A largely helical surface that mixes charged side chains with aromatic and aliphatic ones poses a problem of balance: a binder must cover the nonpolar parts without leaving the charges unpartnered. Here that surface belonged to a CXXX repeat peptide modification system protein from Clostridia, and the binder was a nanobody. All structures and binding outcomes below came from computation, not experiment.

Target sequence: MFIRIYKTGVDVRKVIAILTESEKEEILELYEKKQAMENLHKIISMEKDPLLFQTLERDYLELIADYNAWWNQQSDKKGWEKGHLFVDFYSREVVMDE

Starting nanobody: EVQLVESGGGLVQAGDSLRLSCTASGRTSDILITAWFRQAPGKEREFVSVIFPKSGVADYADSVRGRFSISADSAKNTVYLQMNSLKPEDTAVYYCAVLFSLSSFFLSSPSEYDHWGQGTQVTVSS

Predicted complex (target, then binder):
């Protein structure tokens, strides 16, 4: 039986942990920064603002490194299994996507 | 639609250099990020390097930092990977891949990329 395939509007989610409020705030801040950088990247241009454009792209790579470091630290510390993980920011649940 | 063709692979000795090319054709103006990955036999694809081709802003996996250099020539729609001080553990099929948007947090994850080339073999003998 393939729960992921059988869908009457129900996703099968595997909750592997619950974050503390502090841990949730850390990763939420990184997520919100990414969204802001994506939005800024759409409106600035290399041709008009080359220094700002390059700074944004450098800062984006640094943010990605910080985000991955956060996940690695949590996984190493808590022994999480490998997979596509995300955070439900309302419930603070760490969920494995498939 | 985009097509990617890697070239420049070959057989070399430890300590040698190679330069790989990733040439894009088709809808190339949508390419935002280009990355190199590599896959050794029996292993999963591993991140090597990433570049924003328009600006030249780039980053590297720790295992290649200081030895590999990524660059872009926008006029030729080509991204290069200069590989210096090659080691036997660099032996792999090298793939280029592209992203059209900044929607991914996992630039080191192969599953996040939109299009892939077919790969070029690099073999480093001791």

Residues are numbered sequentially along each chain, without an antibody numbering scheme, and every substitution was made in the binder.

## Design 1: positions 57 and 102

With Val57Leu/Leu102Gly swapped in, the nanobody was predicted to be a much weaker binder. Val57, in CDR2, had rested against the target's Gln54, Glu57 and Arg58. Leu102, in CDR3, had lain against target Glu38, His41 and Tyr60, with backbone hydrogen bonds to Lys34 and Tyr60. The variant had no reliable pose. Glycine's missing side chain or leucine's extra bulk could have been responsible.

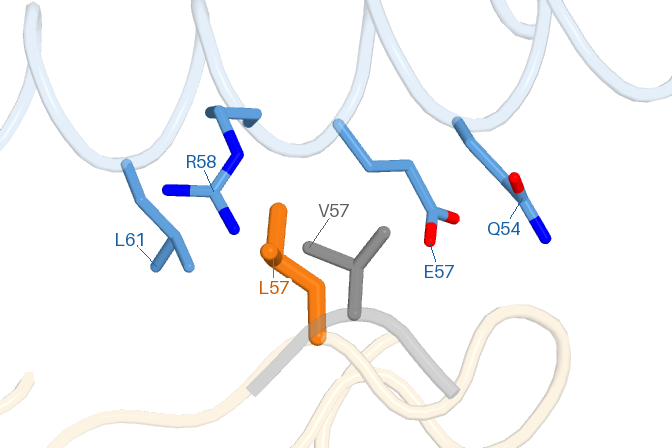
Val57Leu beside target Gln54, Glu57 and Arg58, with the old side chain gray, the new one orange and target residues blue. These views use one predicted model apiece and draw its polar contacts as dashes; the text follows the consensus of the predictions, so the two can differ.

## Design 2: positions 55, 58 and 105

Ser55Gly/Ala58Val/Phe105Val weakened predicted binding. Gly55 gave up serine's hydrogen bond to target Glu57 and its packing on Met46 and Phe53, though it gained a backbone bond to Gln54. Val58 kept the backbone bond to target Arg58. Phe105 had spread across target Tyr31, Lys34, Leu63, Ile64 and Tyr67, whereas valine only grazed Lys34 and Ile64. Small gains elsewhere in CDR2 apparently could not offset these losses.

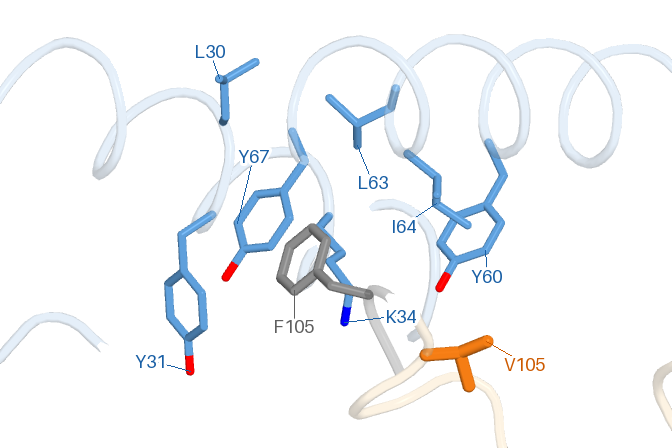
Phe105Val among target Tyr31, Lys34, Leu63, Ile64 and Tyr67.

## Design 3: positions 52 and 105

For the Phe52Arg/Phe105Val variant, predicted affinity fell sharply relative to the starting nanobody. No dependable complex emerged. Phe52, in CDR2, had covered target Glu57 and Leu61, and a flexible, charged arginine may have been a poor substitute for its ring. Val105 had still allowed a pose in design 2, which cast suspicion on Arg52 without isolating it.

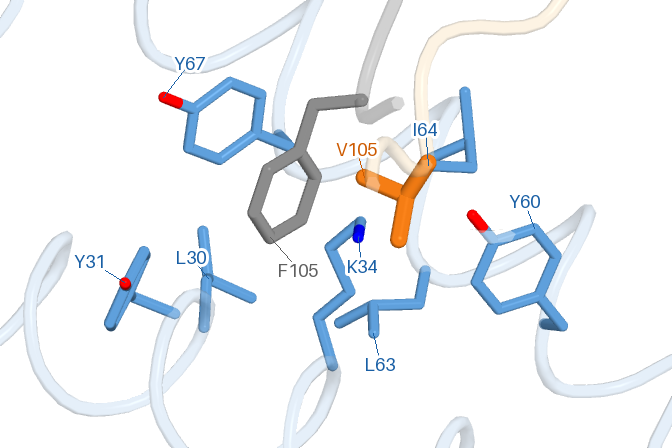
Phe105Val, laid onto the earlier pose, near target Tyr31, Lys34, Ile64 and Tyr67.

## Design 4: positions 58 and 106

Edited by Ala58Phe/Phe106Trp, the nanobody was expected to bind more strongly. Trp106 kept phenylalanine's contacts with target Tyr67 and Asn68 and also reached Trp71. Phe58 lost the backbone bond to target Arg58 and only brushed Leu61. The broader indole ring was the likelier source of the gain, although the two substitutions arrived together. Both were carried forward.

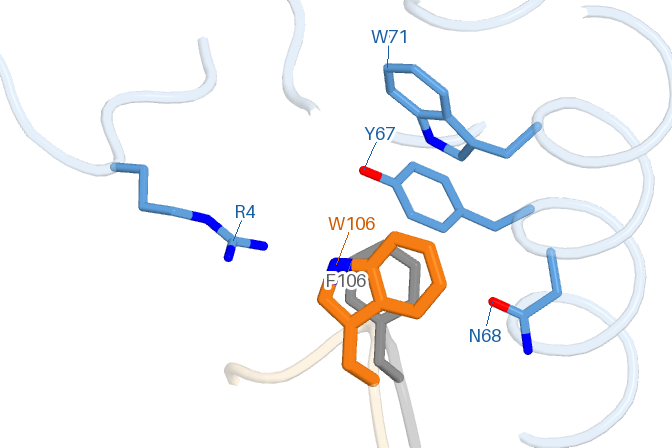
Phe106Trp beside target Tyr67, Asn68 and Trp71.

## Design 5: positions 55, 57 and 102

Ser55Tyr/Val57Asp/Leu102Met within the binding loops strongly disfavored predicted binding, compared with design 4. The model found no convincing arrangement. Tyrosine may have crowded the spot where Ser55 hydrogen-bonded to target Gln54 and Glu57, and aspartate risked repulsion from that same glutamate. Methionine, though nonpolar, lacked the branched shape that Leu102 had presented to target His41 and Tyr60.

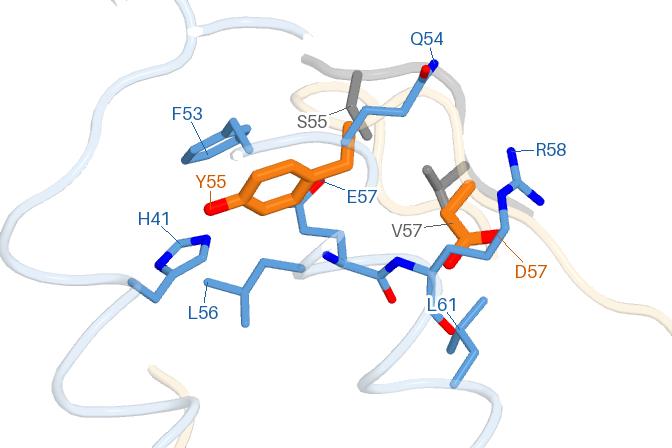
Ser55Tyr and Val57Asp, laid onto the earlier pose, near target Phe53, Gln54, Glu57 and Arg58.

## Design 6: positions 102, 106 and 107

Upon Leu102Asn/Trp106Phe/Leu107Phe, the complex was predicted to form far less readily. Its geometry became uncertain. Asparagine put a polar amide where leucine had met target His41 and Tyr60, and Phe106 reversed the enlargement that had reached target Trp71. Leu107 had only skimmed target Tyr60, Leu61 and Ile64, and the effect of a ring there could not be separated from the rest.

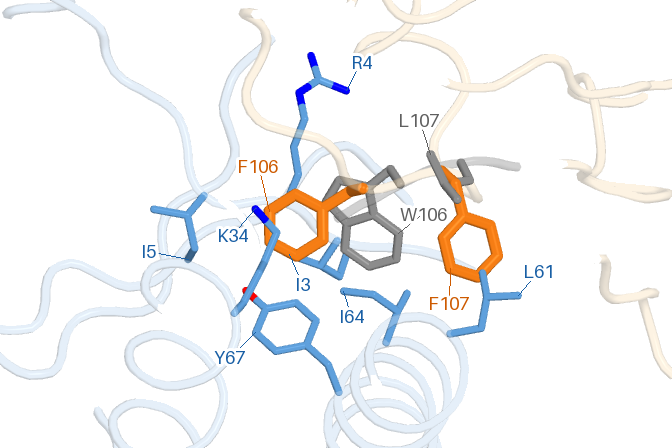
Trp106Phe and Leu107Phe with target Leu61, Ile64 and Tyr67.

## Design 7: positions 59, 102 and 105

Swapping in Asp59Met/Leu102Tyr/Phe105Asp gave a much weaker predicted binder. It could not be placed with confidence. Asp59 had made little contact, so the CDR3 changes seemed more consequential. Tyrosine may not have fitted leucine's space, and Asp105 would have brought a charge to the largely nonpolar patch around target Leu63, Ile64 and Tyr67.

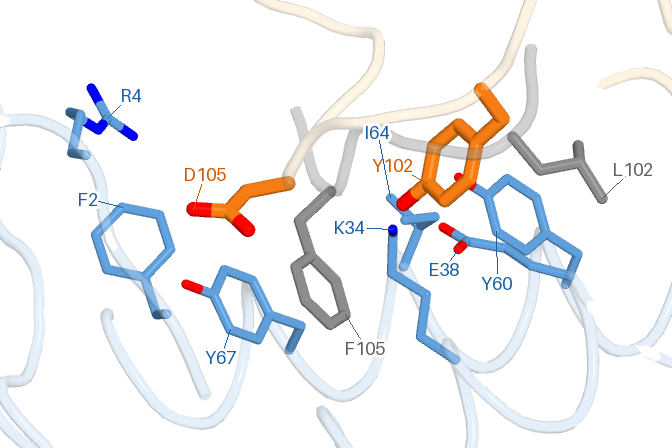
Leu102Tyr and Phe105Asp, laid onto the earlier pose, near target Lys34, Glu38, Tyr60 and Tyr67.

## Design 8: positions 104 and 105

Ser104Ile/Phe105Gln improved predicted binding over design 4. Ile104 kept serine's backbone bond to target Tyr60, added one to Lys34 and set its side chain against the Tyr60 ring. Gln105 made only light contacts in place of phenylalanine's broad ones, and binder residues 102 and 103 lost their backbone bonds to the target. The loop seemed to have resettled around Ile104, although this only partly explained a net gain. The pair was retained.

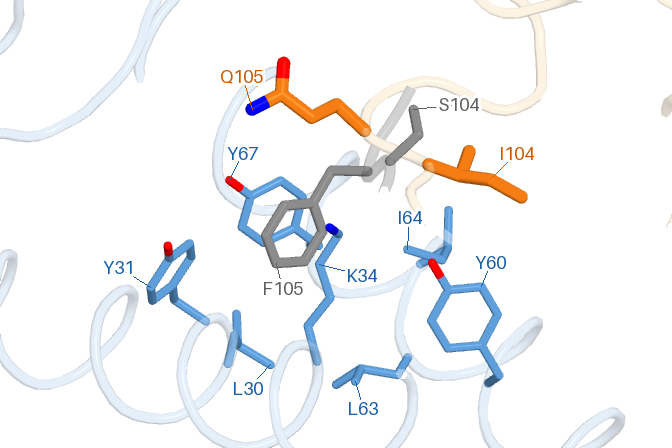
Ser104Ile and Phe105Gln among target Lys34, Tyr60, Ile64 and Tyr67.

## Design 9: positions 104 and 107

For the Ile104Val/Leu107Tyr variant, computed affinity fell relative to design 8. Val104 preserved both backbone bonds but, one carbon shorter, no longer packed against target Tyr60. Tyr107 lay more fully on target Leu61 and Ile64 than leucine had, while binder Val57 traded contact with Gln54 for Leu61. The result suggested that covering Tyr60 mattered more than added bulk at 107.

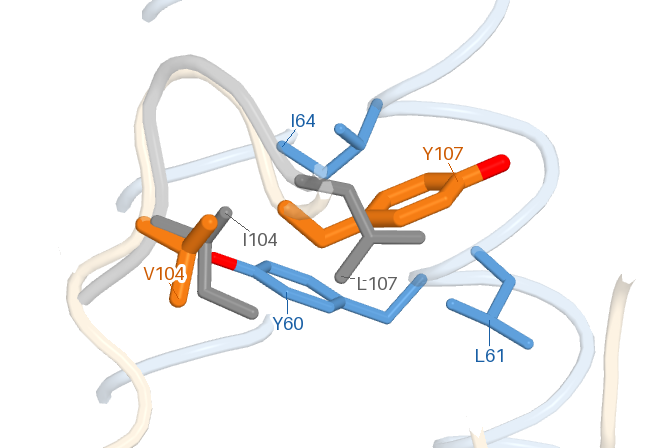
Ile104Val and Leu107Tyr beside target Tyr60, Leu61 and Ile64.

## Design 10: positions 102, 103 and 107

Edited by Leu102Ser/Ser103Ala/Leu107Tyr, the nanobody was expected to bind far less strongly. No credible pose remained. Tyr107 had permitted one in design 9, and Ser103 had made only marginal contact with target Glu38 and Tyr60. The simplest inference was that a small, polar serine could not replace Leu102 against target Glu38, His41 and Tyr60.

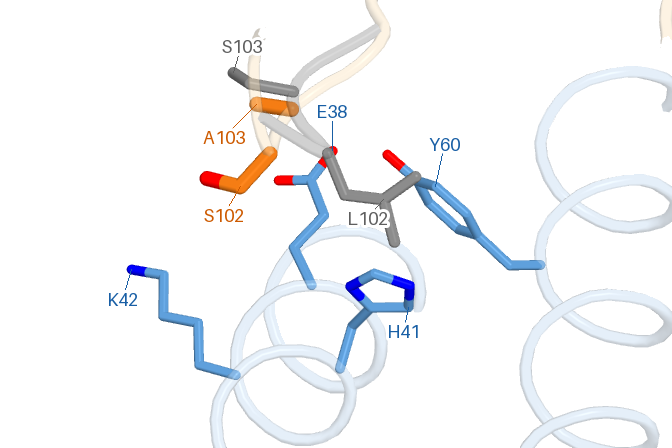
Leu102Ser and Ser103Ala near target Glu38, His41 and Tyr60.

## Design 11: positions 57, 58 and 111

Val57Glu/Phe58Glu/Ser111His disfavored binding in the prediction. The binder's new Glu57 kept valine's packing and hydrogen-bonded to target Gln54, but placed a negative charge beside the target's own Glu57. Glu58, like phenylalanine, scarcely met target Leu61, and His111 lost serine's faint contact with target His84. Backbone bonds from binder Ser55 to Gln54 and from Ile104 to Tyr60 also disappeared, and these losses probably outweighed the new contacts.

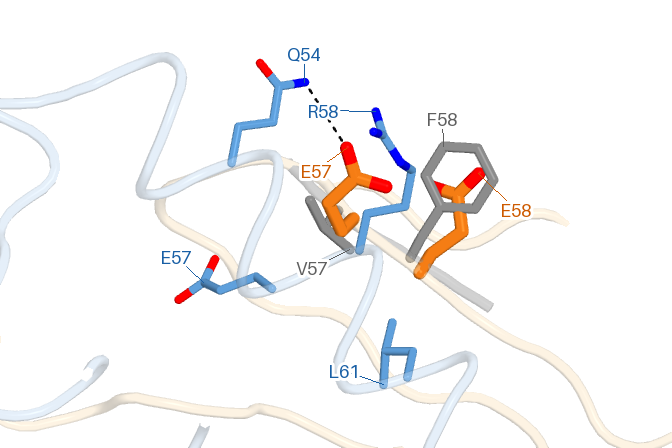
Val57Glu and Phe58Glu beside target Gln54, Glu57, Arg58 and Leu61.

## Design 12: positions 52 and 102

Upon Phe52Tyr/Leu102Ile, the modelled complex formed much less readily. Although both substitutions were conservative, no trustworthy pose was found. Tyrosine added a hydroxyl to the ring that had covered target Glu57 and Leu61, and isoleucine moved a branch point in the side chain facing target His41 and Tyr60. At least one position appeared to demand a close fit.

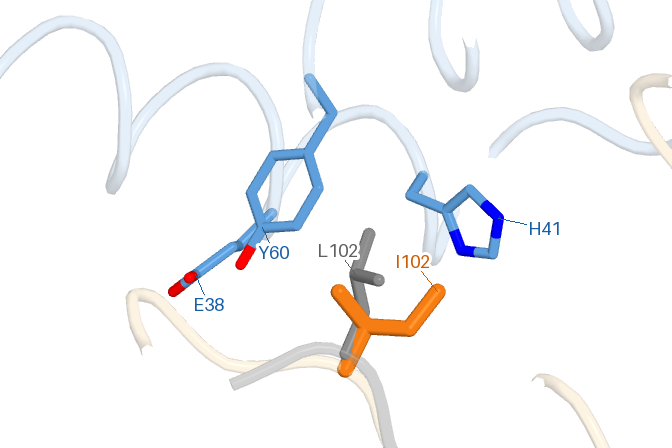
Leu102Ile, laid onto the earlier pose, near target Glu38, His41 and Tyr60.

## Design 13: positions 58 and 105

With Phe58Trp/Gln105Leu swapped in, the nanobody ended up a far weaker predicted binder. It had no well-defined placement. Phe58 had only brushed target Leu61, and Gln105 had lightly met target Lys34, Ile64, Tyr67 and Asn68, so the old contacts did not explain so large a loss. Tryptophan's size or the removal of the amide may have disturbed the loops.

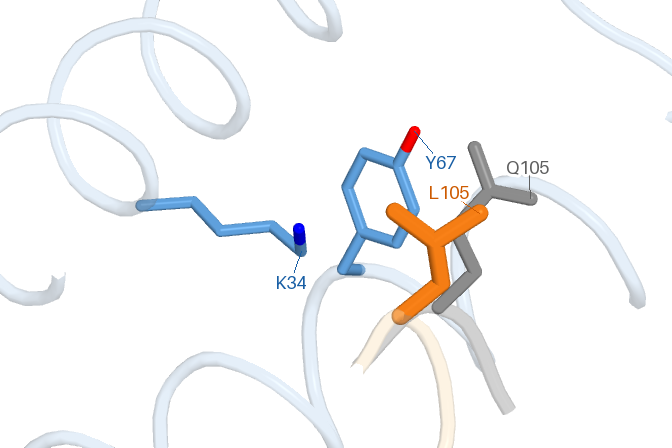
Gln105Leu, laid onto the earlier pose, near target Lys34 and Tyr67.

## Design 14: positions 32, 101 and 103

Leu32Ile/Ser101Thr/Ser103Asp improved predicted binding over design 8. Ile32, in CDR1, rested on target His41 as leucine had, and residue 101 still made no steady contact. Asp103 turned a marginal contact into a salt bridge with target Lys34, despite lying near the like-charged Glu38. Binder Gln105 also gained a backbone bond to target Asn68. The ion pair was a plausible cause, though it was not isolated, and all three substitutions were kept.

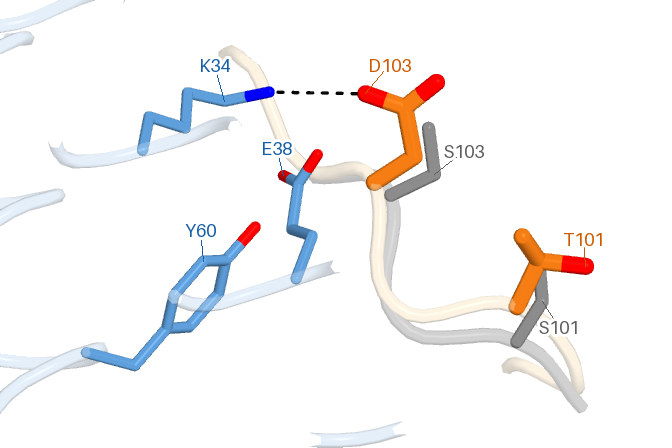
Ser103Asp and Ser101Thr near target Lys34, Glu38 and Tyr60.

## Design 15: positions 52 and 54

For the Phe52Asn/Lys54Arg variant, predicted affinity dropped steeply relative to the best design so far. The pose was again unresolved. Lys54 had hardly touched target Met46 and Phe53, and arginine preserved its charge. Asparagine removed the ring lying over target Glu57 and Leu61, which seemed the more damaging change.

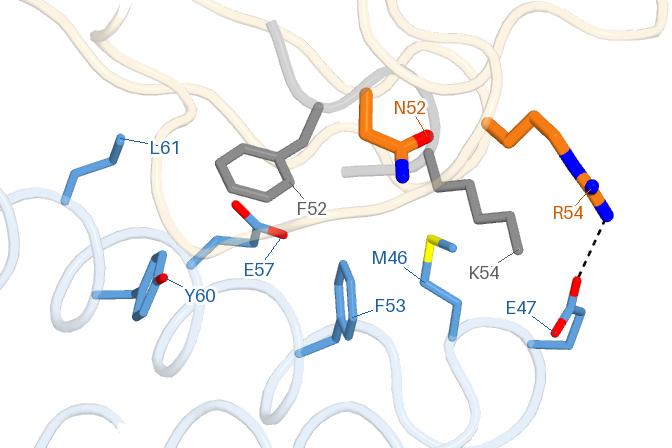
Phe52Asn and Lys54Arg near target Met46, Phe53, Glu57 and Leu61.

## Design 16: positions 103 and 104

Edited by Asp103Glu/Ile104Ala, the nanobody was expected to bind much less strongly than design 14. The longer Glu103 paired with target Lys42 instead of Lys34. Ala104 kept the backbone bond to Lys34 but lost both the bond and the packing with target Tyr60, and binder Gln105 lost its bond to Asn68. As in design 9, shortening residue 104 coincided with a poorer prediction, and a different salt bridge did not make up for it.

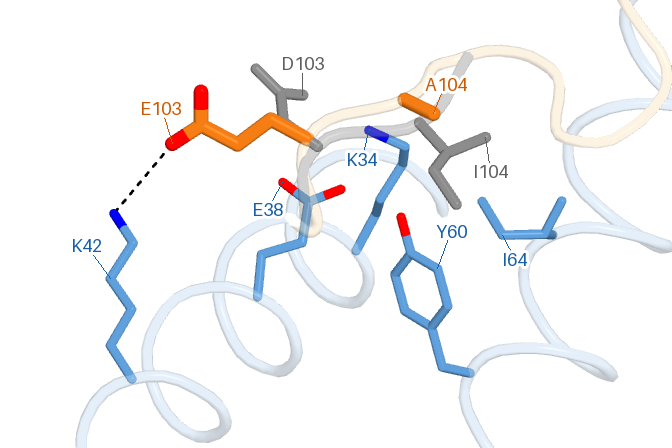
Asp103Glu and Ile104Ala among target Lys34, Glu38, Lys42 and Tyr60.

## The resulting nanobody

Design 14 was the best overall, with a confidently modelled interface and far stronger predicted binding than the start. It carried Leu32Ile/Ala58Phe/Ser101Thr/Ser103Asp/Ser104Ile/Phe105Gln/Phe106Trp.

Final sequence: EVQLVESGGGLVQAGDSLRLSCTASGRTSDIIITAWFRQAPGKEREFVSVIFPKSGVFDYADSVRGRFSISADSAKNTVYLQMNSLKPEDTAVYYCAVLFTLDIQWLSSPSEYDHWGQGTQVTVSS

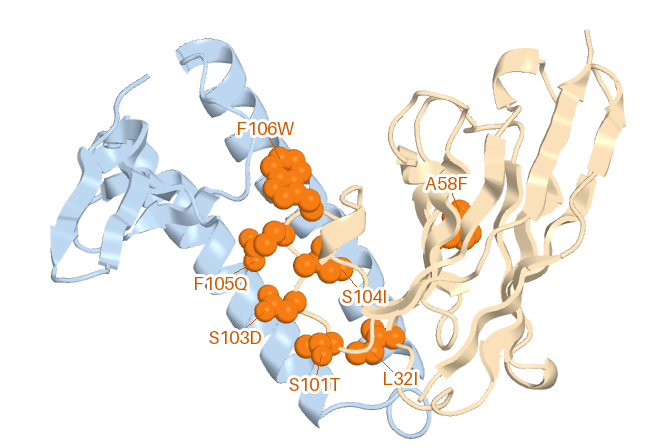
The final complex, with the target pale blue, the binder pale orange and side chains that differ from the start as orange spheres.

The predictions favored two closely fitted nonpolar anchors: binder Phe52 on target Glu57 and Leu61, and binder Leu102 on target Glu38, His41 and Tyr60. Every design that replaced either lost its pose, although each also carried other substitutions. Around these anchors, the favored designs had an aliphatic residue at 32 against target His41, a small hydrogen-bonding Ser55 at target Gln54 and Glu57, and a compact Val57 beside it.

Along CDR3, the predictions favored a short acid at 103 for target Lys34, an isoleucine at 104 long enough to cover Tyr60, and a broad aromatic at 106 reaching Trp71. Glutamine served at 105 alongside Ile104, meeting target Tyr67 and Asn68. The changes to avoid, on this evidence from combined substitutions, were altering either anchor, shortening residue 104, adding acids near the target's Glu57, and placing valine, leucine or aspartate at 105.